Engineer: The target is a CENP-V/GFA domain-containing protein from Geminigeraceae, possibly just one domain of it. The binder is a nanobody, numbered sequentially along its chain rather than by an antibody scheme.

Target sequence: MSSYSCICGKVKVEYSGNPMFVAYCHCVECRKTCAAPYFHGSGFPKDNVKIVNGESTGSFAAKQMPRHFCKDCGTYVYGNAGEFYVLPCGLMDKPPAAQFHIWTSEKAIPVLPEDGLPRFEQGPK

Starting nanobody: QVQLQESGGGLVQAGGSLRLSCAASGSVTRISLGGWYRQAPGKQREFVAISIFGENIAAGSVKGRFTISRDNAKNTVYLQMNSLEPEDTAVYYCNVLNKSKLYWGQGTQVTVSA

Co-folded model of the target and the binder:
């Protein structure tokens, strides 16, 4: 059992097991959601995740998925992708390693790291 | 309830090919995600390939050799494994996401001899 919280501590996300996937996403929506040049995110089945004090989140409908923030401190705490959650790895004490880069056609950084990971402009062929 | 039946494993010589199948049965509505993982003796389970968001993604160590595919009409996820190397020897597990729950197969042994 692992967990993280928003900055103010009101919203806590508890999760278990290994992620289904871990990615660096370079799409514009993820970059704007996090105010960052790319997003390090991980997918977990909803049955493996518990949102504690989720009523303290606000949300907005985004093109890819609804995104949830703590209403008090603004921390982006998770995305709701229907059958799974996307958890921001930057909030974790021990972030899992990314397995691939997606949406590199929208990248903000000029040179991606030489990390040996597969790279996909939008999705793999 | 969803049950996963893996098949296609076995013993093969280096350079050979195998095709793994993972057939989902039971209360399957729609496979939105399917994946393959492997665990070699004494090692942690590692990502091999995933089919998600209409995309097929393979780990860097097997890119170009392994291809994941999915047949939604048959509720089946496949792993085509070409140019096999002894380092690919492991138990291969499939998983499928259905209705917010991730289901795992029991594993199928792949052994690649020199």

What is the site like?

Analyst: The target's strands present Met20, Phe21, Pro45, Phe84 and Phe100, a largely hydrophobic set. Its loops contribute Glu83, Phe120 and Pro124, and Lys46 and Asp47 lie in a helix. All structures and binding effects here, however plausible, are computed rather than measured.

Engineer: The first step is S32T in the binder's CDR1, where Ser32 hydrogen-bonds to the target's Glu83. Does it reduce predicted binding?

Analyst: No, binding holds, and the starting design remains the running best. Threonine also has a hydroxyl and keeps the bond. Small shifts elsewhere bring the binder's Phe53 against Pro124 and its Lys101 against Asp47, without apparent benefit.

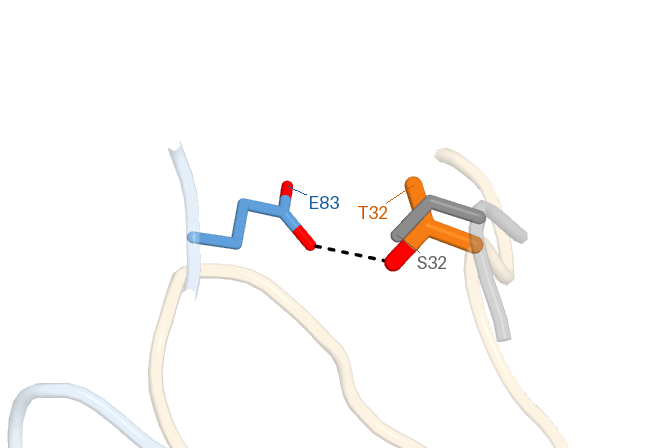
S32T beside the target's Glu83, with the old side chain gray, the new one orange and target residues blue. The close-ups each come from a single predicted structure, whose polar contacts are dashed; the text follows the consensus of the predictions, so the two can differ.

Engineer: Next come I50L and N56F in CDR2. Ile50 rests on the target's Phe21, while Asn56 only grazes Phe120, Pro124 and Lys125. Keep or toss, binding-wise?

Analyst: Either; predicted binding is about the same, so the running best stands. Leu50 reaches the target's Phe100 as well as Phe21, but Phe56 finds no stable partner for its ring.

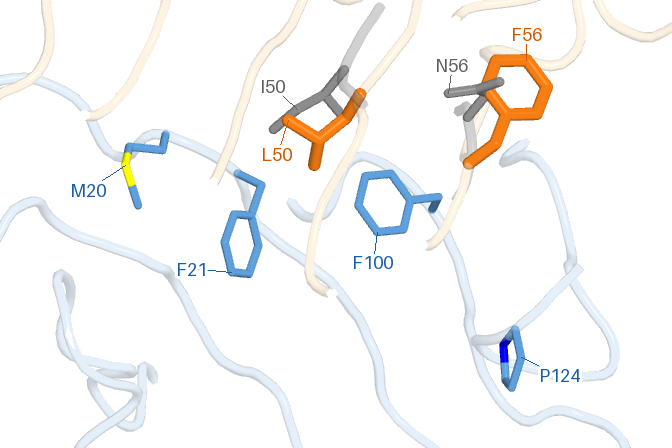
I50L and N56F with the target's Met20, Phe21, Phe100 and Pro124.

Engineer: Glu55 in CDR2 lies against the target's Pro124. Does E55M render the binder less effective?

Analyst: No, it is predicted to bind more effectively, and it becomes the running best. Met55 touches the target's Ile102, Gly123 and Pro124, and the binder's Phe53 also meets Pro124. A flexible, uncharged side chain probably suits this nonpolar patch better than a carboxylate, which is costly to strip of water.

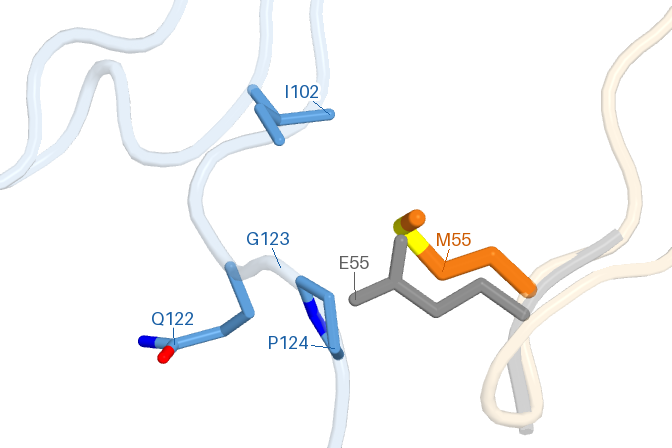
E55M with the target's Ile102, Gln122, Gly123 and Pro124.

Engineer: Leu102 in CDR3 covers the target's Met20 and Pro45. Does the L102D variant show enhanced affinity over the running best?

Analyst: No, predicted affinity is diminished, so it is dropped. Asp102 keeps Pro45 but loses Met20, and the binder's Leu97 loses touch with Glu83. A short, charged side chain is likely a poor cover for this greasy surface.

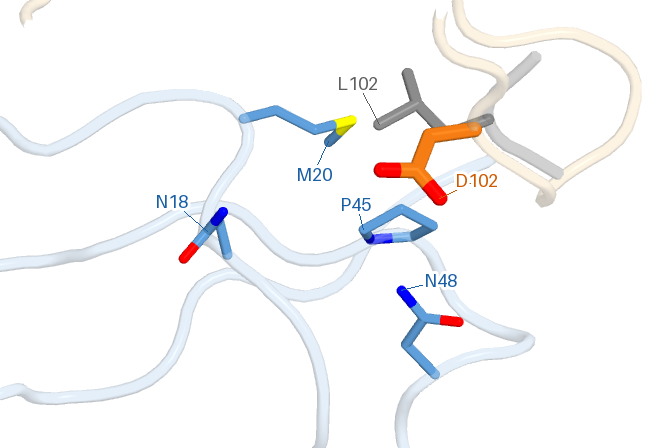
L102D with the target's Asn18, Met20, Pro45 and Asn48.

Engineer: Back to the binder's Ile50, on the target's Phe21. Is the I50V variant worse at binding than the running best?

Analyst: No, it is modelled as equivalent, and isoleucine stays. The shorter valine gives up Phe21 and only brushes Met20 and Phe100, which suggests that close packing here is dispensable.

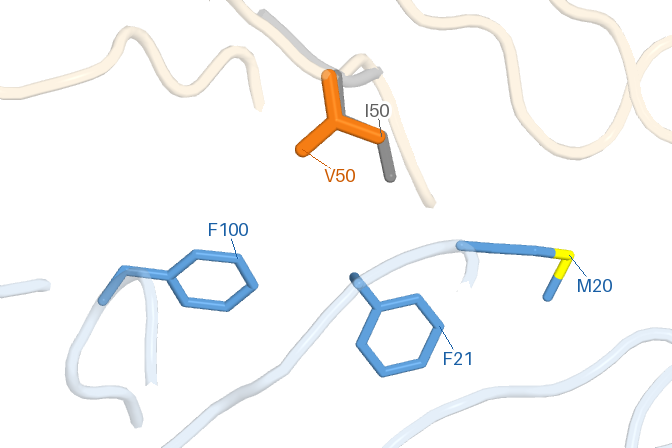
I50V with the target's Met20, Phe21 and Phe100.

Engineer: Leu33 in CDR1 sits on the target's Met20 and Phe21. Does L33R reduce binding?

Analyst: Yes, it reduces predicted binding, and leucine stays. The variant has no reliable modelled pose, so its contacts are unknown. Plausibly a long, charged arginine is hard to accommodate against these hydrophobic residues.

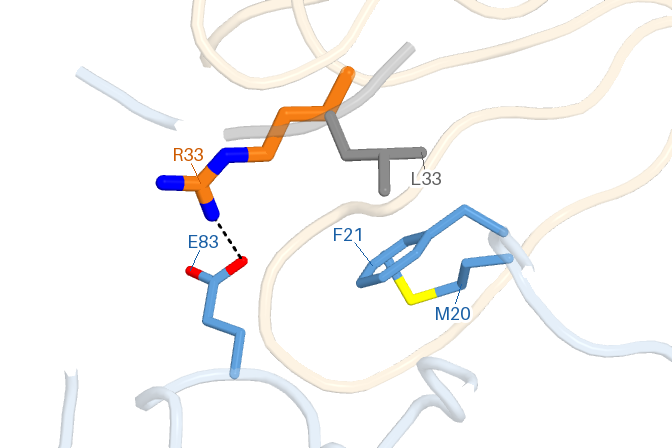
L33R with the target's Met20, Phe21 and Glu83.

Engineer: Now I50E with L97Q. The binder's Ile50 touches Phe21, and Leu97 in CDR3 nestles among the target's Met20, Pro45, Glu83 and Phe84. Keep or toss?

Analyst: Toss; predicted binding worsens greatly, and the binder cannot be placed with confidence. Both substitutions put polar groups on mostly nonpolar surface, a likely cause, though their shares cannot be separated.

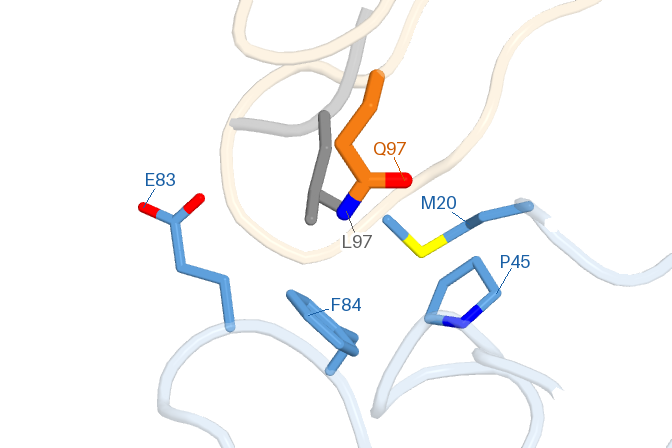
L97Q, one substitution of the pair, with the target's Met20, Pro45, Glu83 and Phe84.

Engineer: The binder's Asn56 makes only glancing contact with the target's Phe120. Does N56S make it a less effective binder?

Analyst: No, it is expected to be equally effective, and asparagine stays. Serine skims Phe120 just as lightly, so this position seems peripheral.

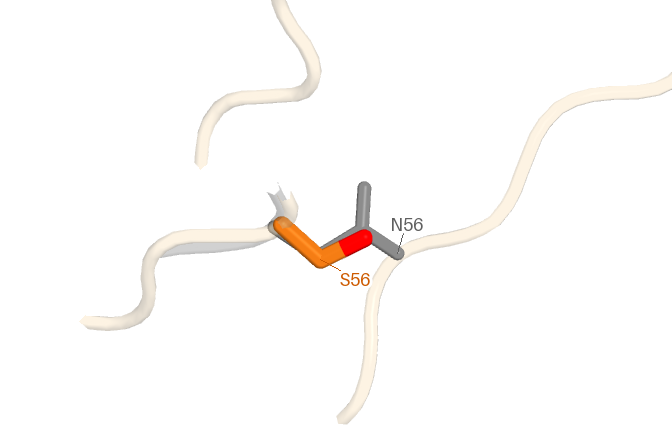
N56S, with no target residue close enough to be drawn.

Engineer: Take I57A with L102F. Ile57 in CDR2 leans on the target's Phe100 and Phe120, and Leu102 on Met20 and Pro45. Is affinity enhanced over the running best?

Analyst: No, computed affinity is diminished, and neither is kept. No dependable pose emerges. Alanine may leave a gap by the aromatic rings, phenylalanine may crowd its patch, or both.

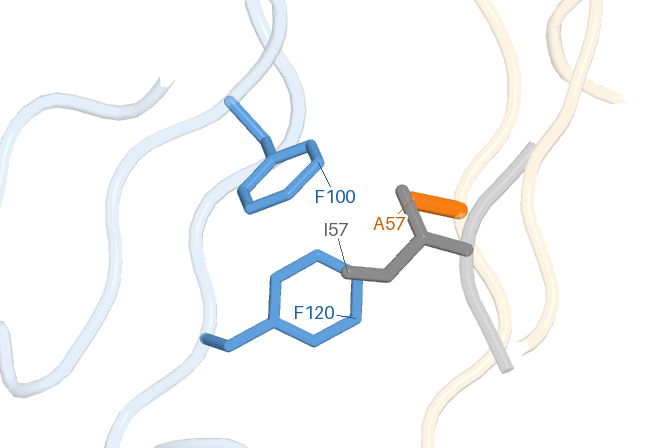
I57A, one substitution of the pair, with the target's Phe100 and Phe120.

Engineer: Ile52 in CDR2 contacts the target's Phe21 and Phe84. Is the I52V variant worse at binding than the running best?

Analyst: No, it is predicted to be better, and it becomes the running best. Valine keeps both contacts, and the binder's neighboring Phe53 now reaches Phe21. Removing a methyl group may let the loop settle more snugly on the rings.

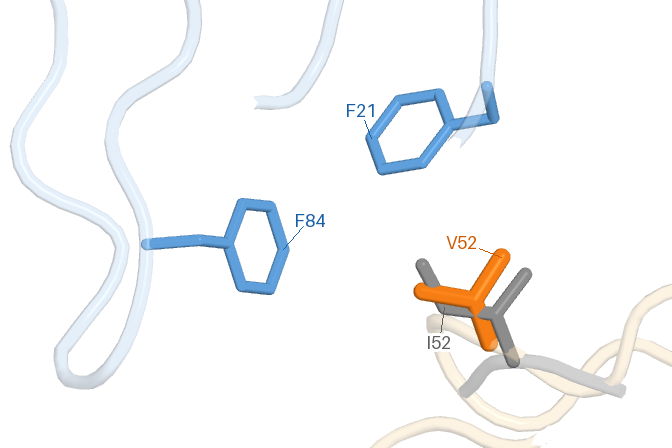
I52V with the target's Phe21 and Phe84.

Engineer: Next, L97I with L102F in CDR3. Both leucines touch the target's Met20 and Pro45, and Leu97 also meets Glu83 and Phe84. Does the pair reduce binding?

Analyst: Yes, predicted binding falls sharply, with no trustworthy pose, and both leucines stay. The replacements are hydrophobic too, so shape is the likelier problem: isoleucine branches nearer the backbone, and phenylalanine is bulkier. Neither can be blamed alone.

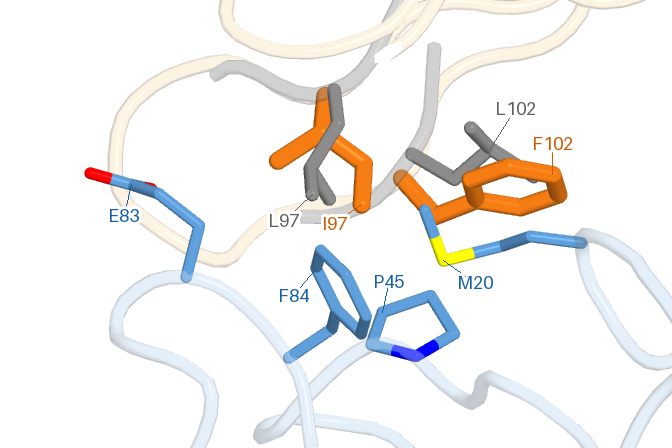
L97I and L102F with the target's Met20, Pro45, Glu83 and Phe84.

Engineer: Lys101 in CDR3 lightly brushes the target's Pro45 and Asp47. K101Y: keep or toss?

Analyst: Toss; modelled binding worsens. Tyrosine does lie against Asp47, so the contacts alone don't explain the loss. Perhaps lysine's positive charge is useful near that aspartate even without close contact.

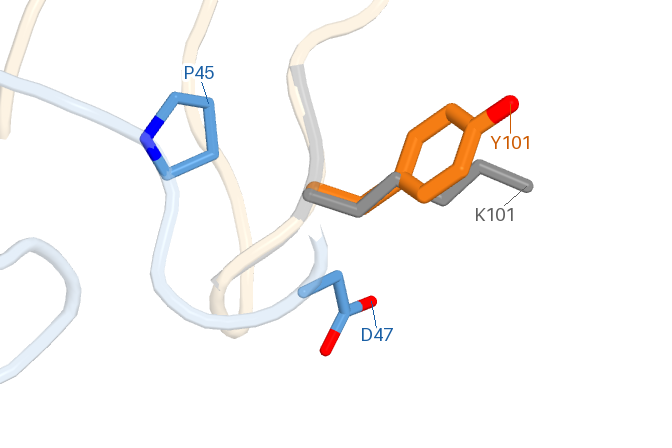
K101Y with the target's Pro45 and Asp47.

Engineer: Now F53R with I57L in CDR2. Phe53 touches the target's Phe21, Met65, Phe84 and Pro124, and Ile57 touches Phe100 and Phe120. Do they render the binder less effective?

Analyst: No, more effective by prediction, and both enter the running best. Arg53 stays on Phe84 and hydrogen-bonds to the backbone of the target's Gln64, while Leu57 adds Ile102 to its partners. The binder's framework Lys63 also gains a hydrogen bond to the Arg119 backbone and rests on Phe120. New polar anchors and broader packing could both help, so the credit belongs to the pair.

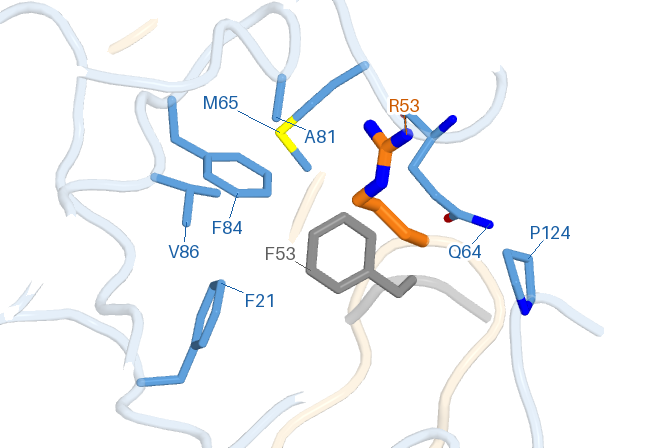
F53R, one substitution of the pair, with target residues including Phe21, Gln64, Met65, Phe84 and Pro124.

Engineer: Lys99 in CDR3 hydrogen-bonds through its backbone to the target's Glu83. Does the K99E variant show enhanced affinity?

Analyst: No, predicted affinity is comparable, so lysine stays. The bond persists, and since it uses the binder's main chain, even reversing the side chain's charge seems to matter little.

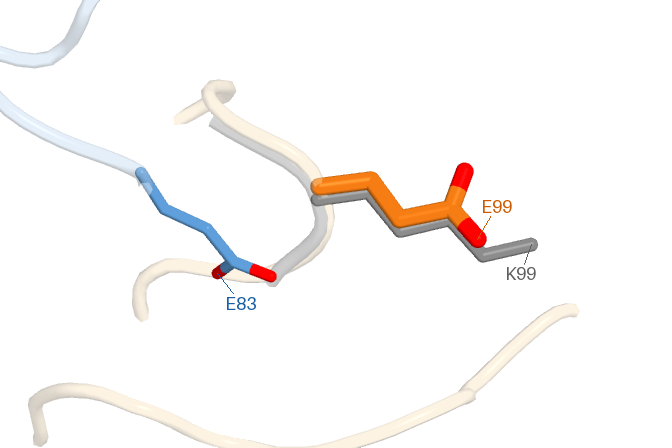
K99E with the target's Glu83.

Engineer: Then G54V with N98Y. Gly54 in CDR2 makes a backbone-to-backbone hydrogen bond with the target's Lys125, and Asn98 in CDR3 hardly meets Glu83. Is this variant worse at binding?

Analyst: Yes, it is predicted to be worse, and it is dropped. Val54 touches Pro124, but the Lys125 bond is gone, and Tyr98 still only grazes Glu83. The binder's Arg53 also loses Phe84, and its Met55 loses Ile102. The loop may need glycine's backbone freedom, though a cost from tyrosine cannot be excluded.

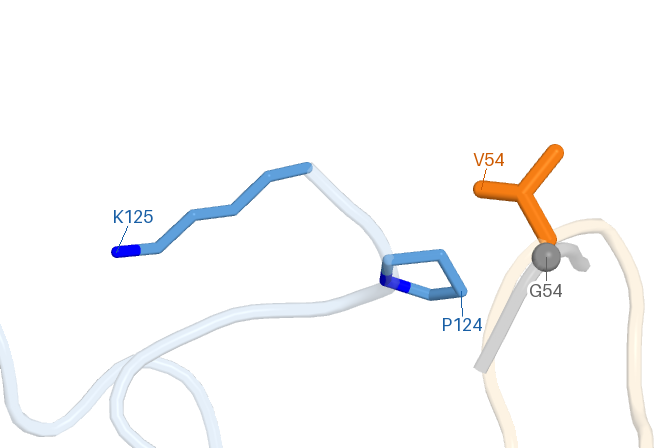
G54V, one substitution of the pair, with the target's Pro124 and Lys125.

Engineer: Consider N98R with K101D. The binder's Asn98 skims the target's Glu83, and its Lys101 skims Asp47. Do these reduce binding?

Analyst: Yes, the predicted loss is large, and neither is kept. Asp101 puts a negative charge close to Asp47, while Arg98 scarcely engages Glu83. A new hydrogen bond from the binder's Arg53 to the Ala81 backbone does not compensate. Repulsion is a likely contributor, although K101D is not tested alone.

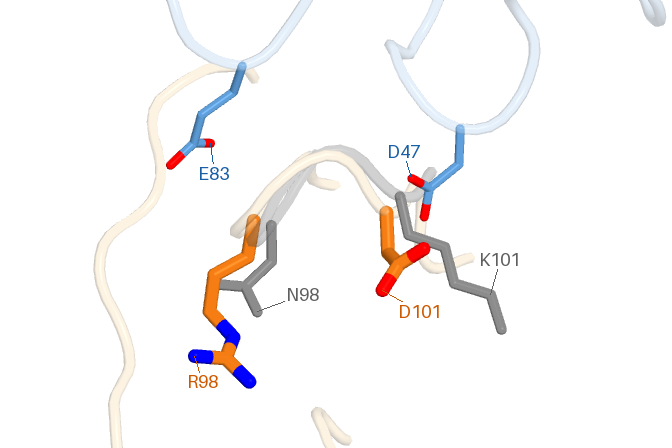
K101D and N98R with the target's Asp47 and Glu83.

Engineer: Back to the binder's Leu102, on the target's Met20 and Pro45. L102M: keep or toss?

Analyst: Toss; computed binding worsens. Methionine touches the same residues, so the contacts offer no explanation. Leucine's branched, less flexible side chain may simply fit better.

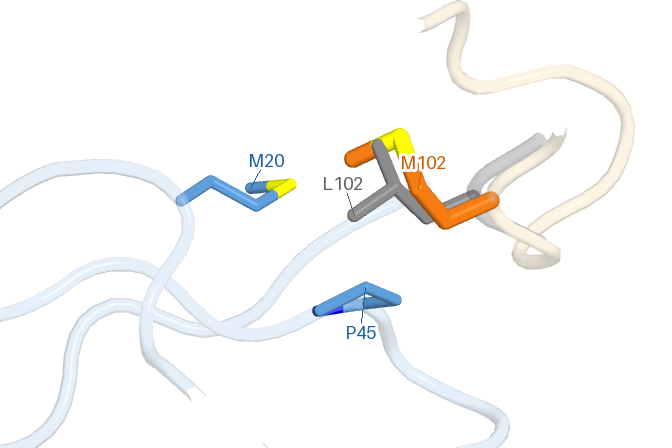
L102M with the target's Met20 and Pro45.

Engineer: The binder's Lys99 has that backbone bond to the target's Glu83. Does K99M leave the binder less effective?

Analyst: No, it is modelled as equally effective, and the running best is unchanged. The bond survives with a neutral side chain too, again suggesting that the main chain does the work.

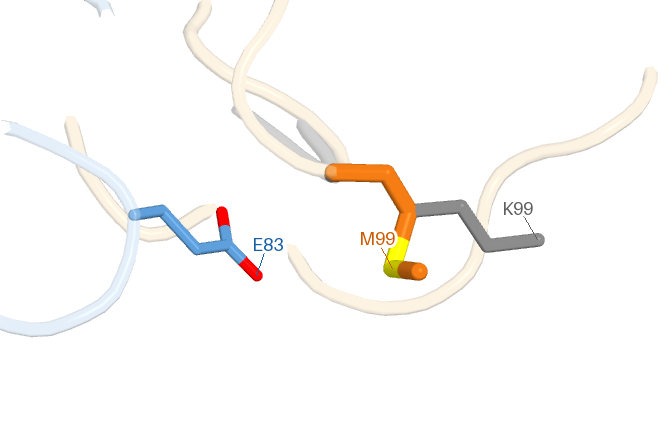
K99M with the target's Glu83.

Engineer: The binder's Leu97 sits among the target's Met20, Pro45, Glu83 and Phe84. Does the L97H variant show enhanced affinity over the running best?

Analyst: No, predicted affinity is greatly diminished, and leucine stays. No credible pose is found. A flat, polar ring probably matches neither the shape nor the chemistry of this spot, and this lone substitution shows that the position is sensitive in its own right.

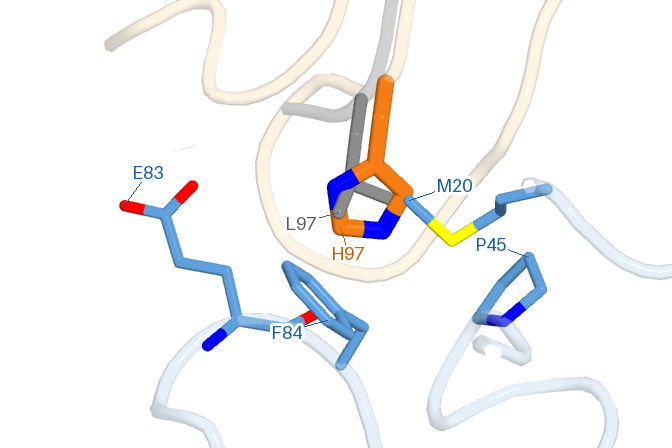
L97H with the target's Met20, Pro45, Glu83 and Phe84.

Engineer: Which design is best overall?

Analyst: The one carrying I52V, F53R, E55M and I57L, all in CDR2. It is predicted to bind far better than the start, with moderate confidence in the modelled interface.

Final nanobody: QVQLQESGGGLVQAGGSLRLSCAASGSVTRISLGGWYRQAPGKQREFVAISVRGMNLAAGSVKGRFTISRDNAKNTVYLQMNSLEPEDTAVYYCNVLNKSKLYWGQGTQVTVSA

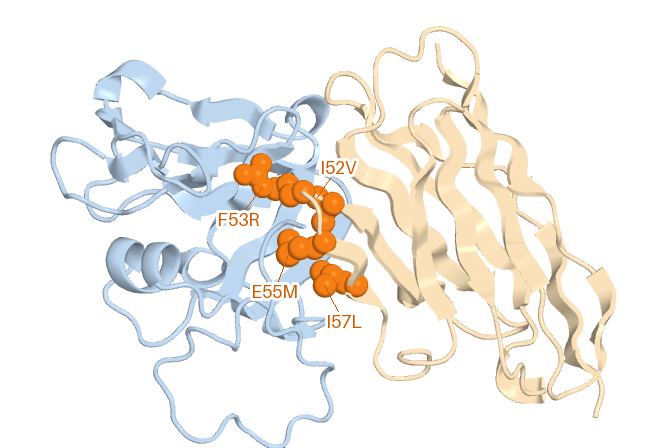
The whole final complex, with the target pale blue, the binder pale orange and side chains that differ from the start as orange spheres.

Engineer: What does this target want from a binder?

Analyst: The predictions favor leucines at binder positions 33, 97 and 102, covering the hydrophobic surface around the target's Met20. In CDR2 they favor a compact Val52 against Phe84, a nonpolar Met55 by Ile102 and Pro124, and, as a pair, Arg53 reaching the Gln64 backbone with Leu57 on Phe100, Ile102 and Phe120. They also lean toward keeping Gly54 for its backbone bond and Lys101 near Asp47.

There is latitude elsewhere on the binder: position 32 accepts serine or threonine, 50 accepts the aliphatic residues tried, and 56 and 99 tolerate quite different side chains. The predictions argue against charged or polar groups in place of those key leucines, and probably against an acid facing Asp47. Even hydrophobic replacements at 97 and 102 appear only in poorer designs, so shape seems to matter there as well as greasiness.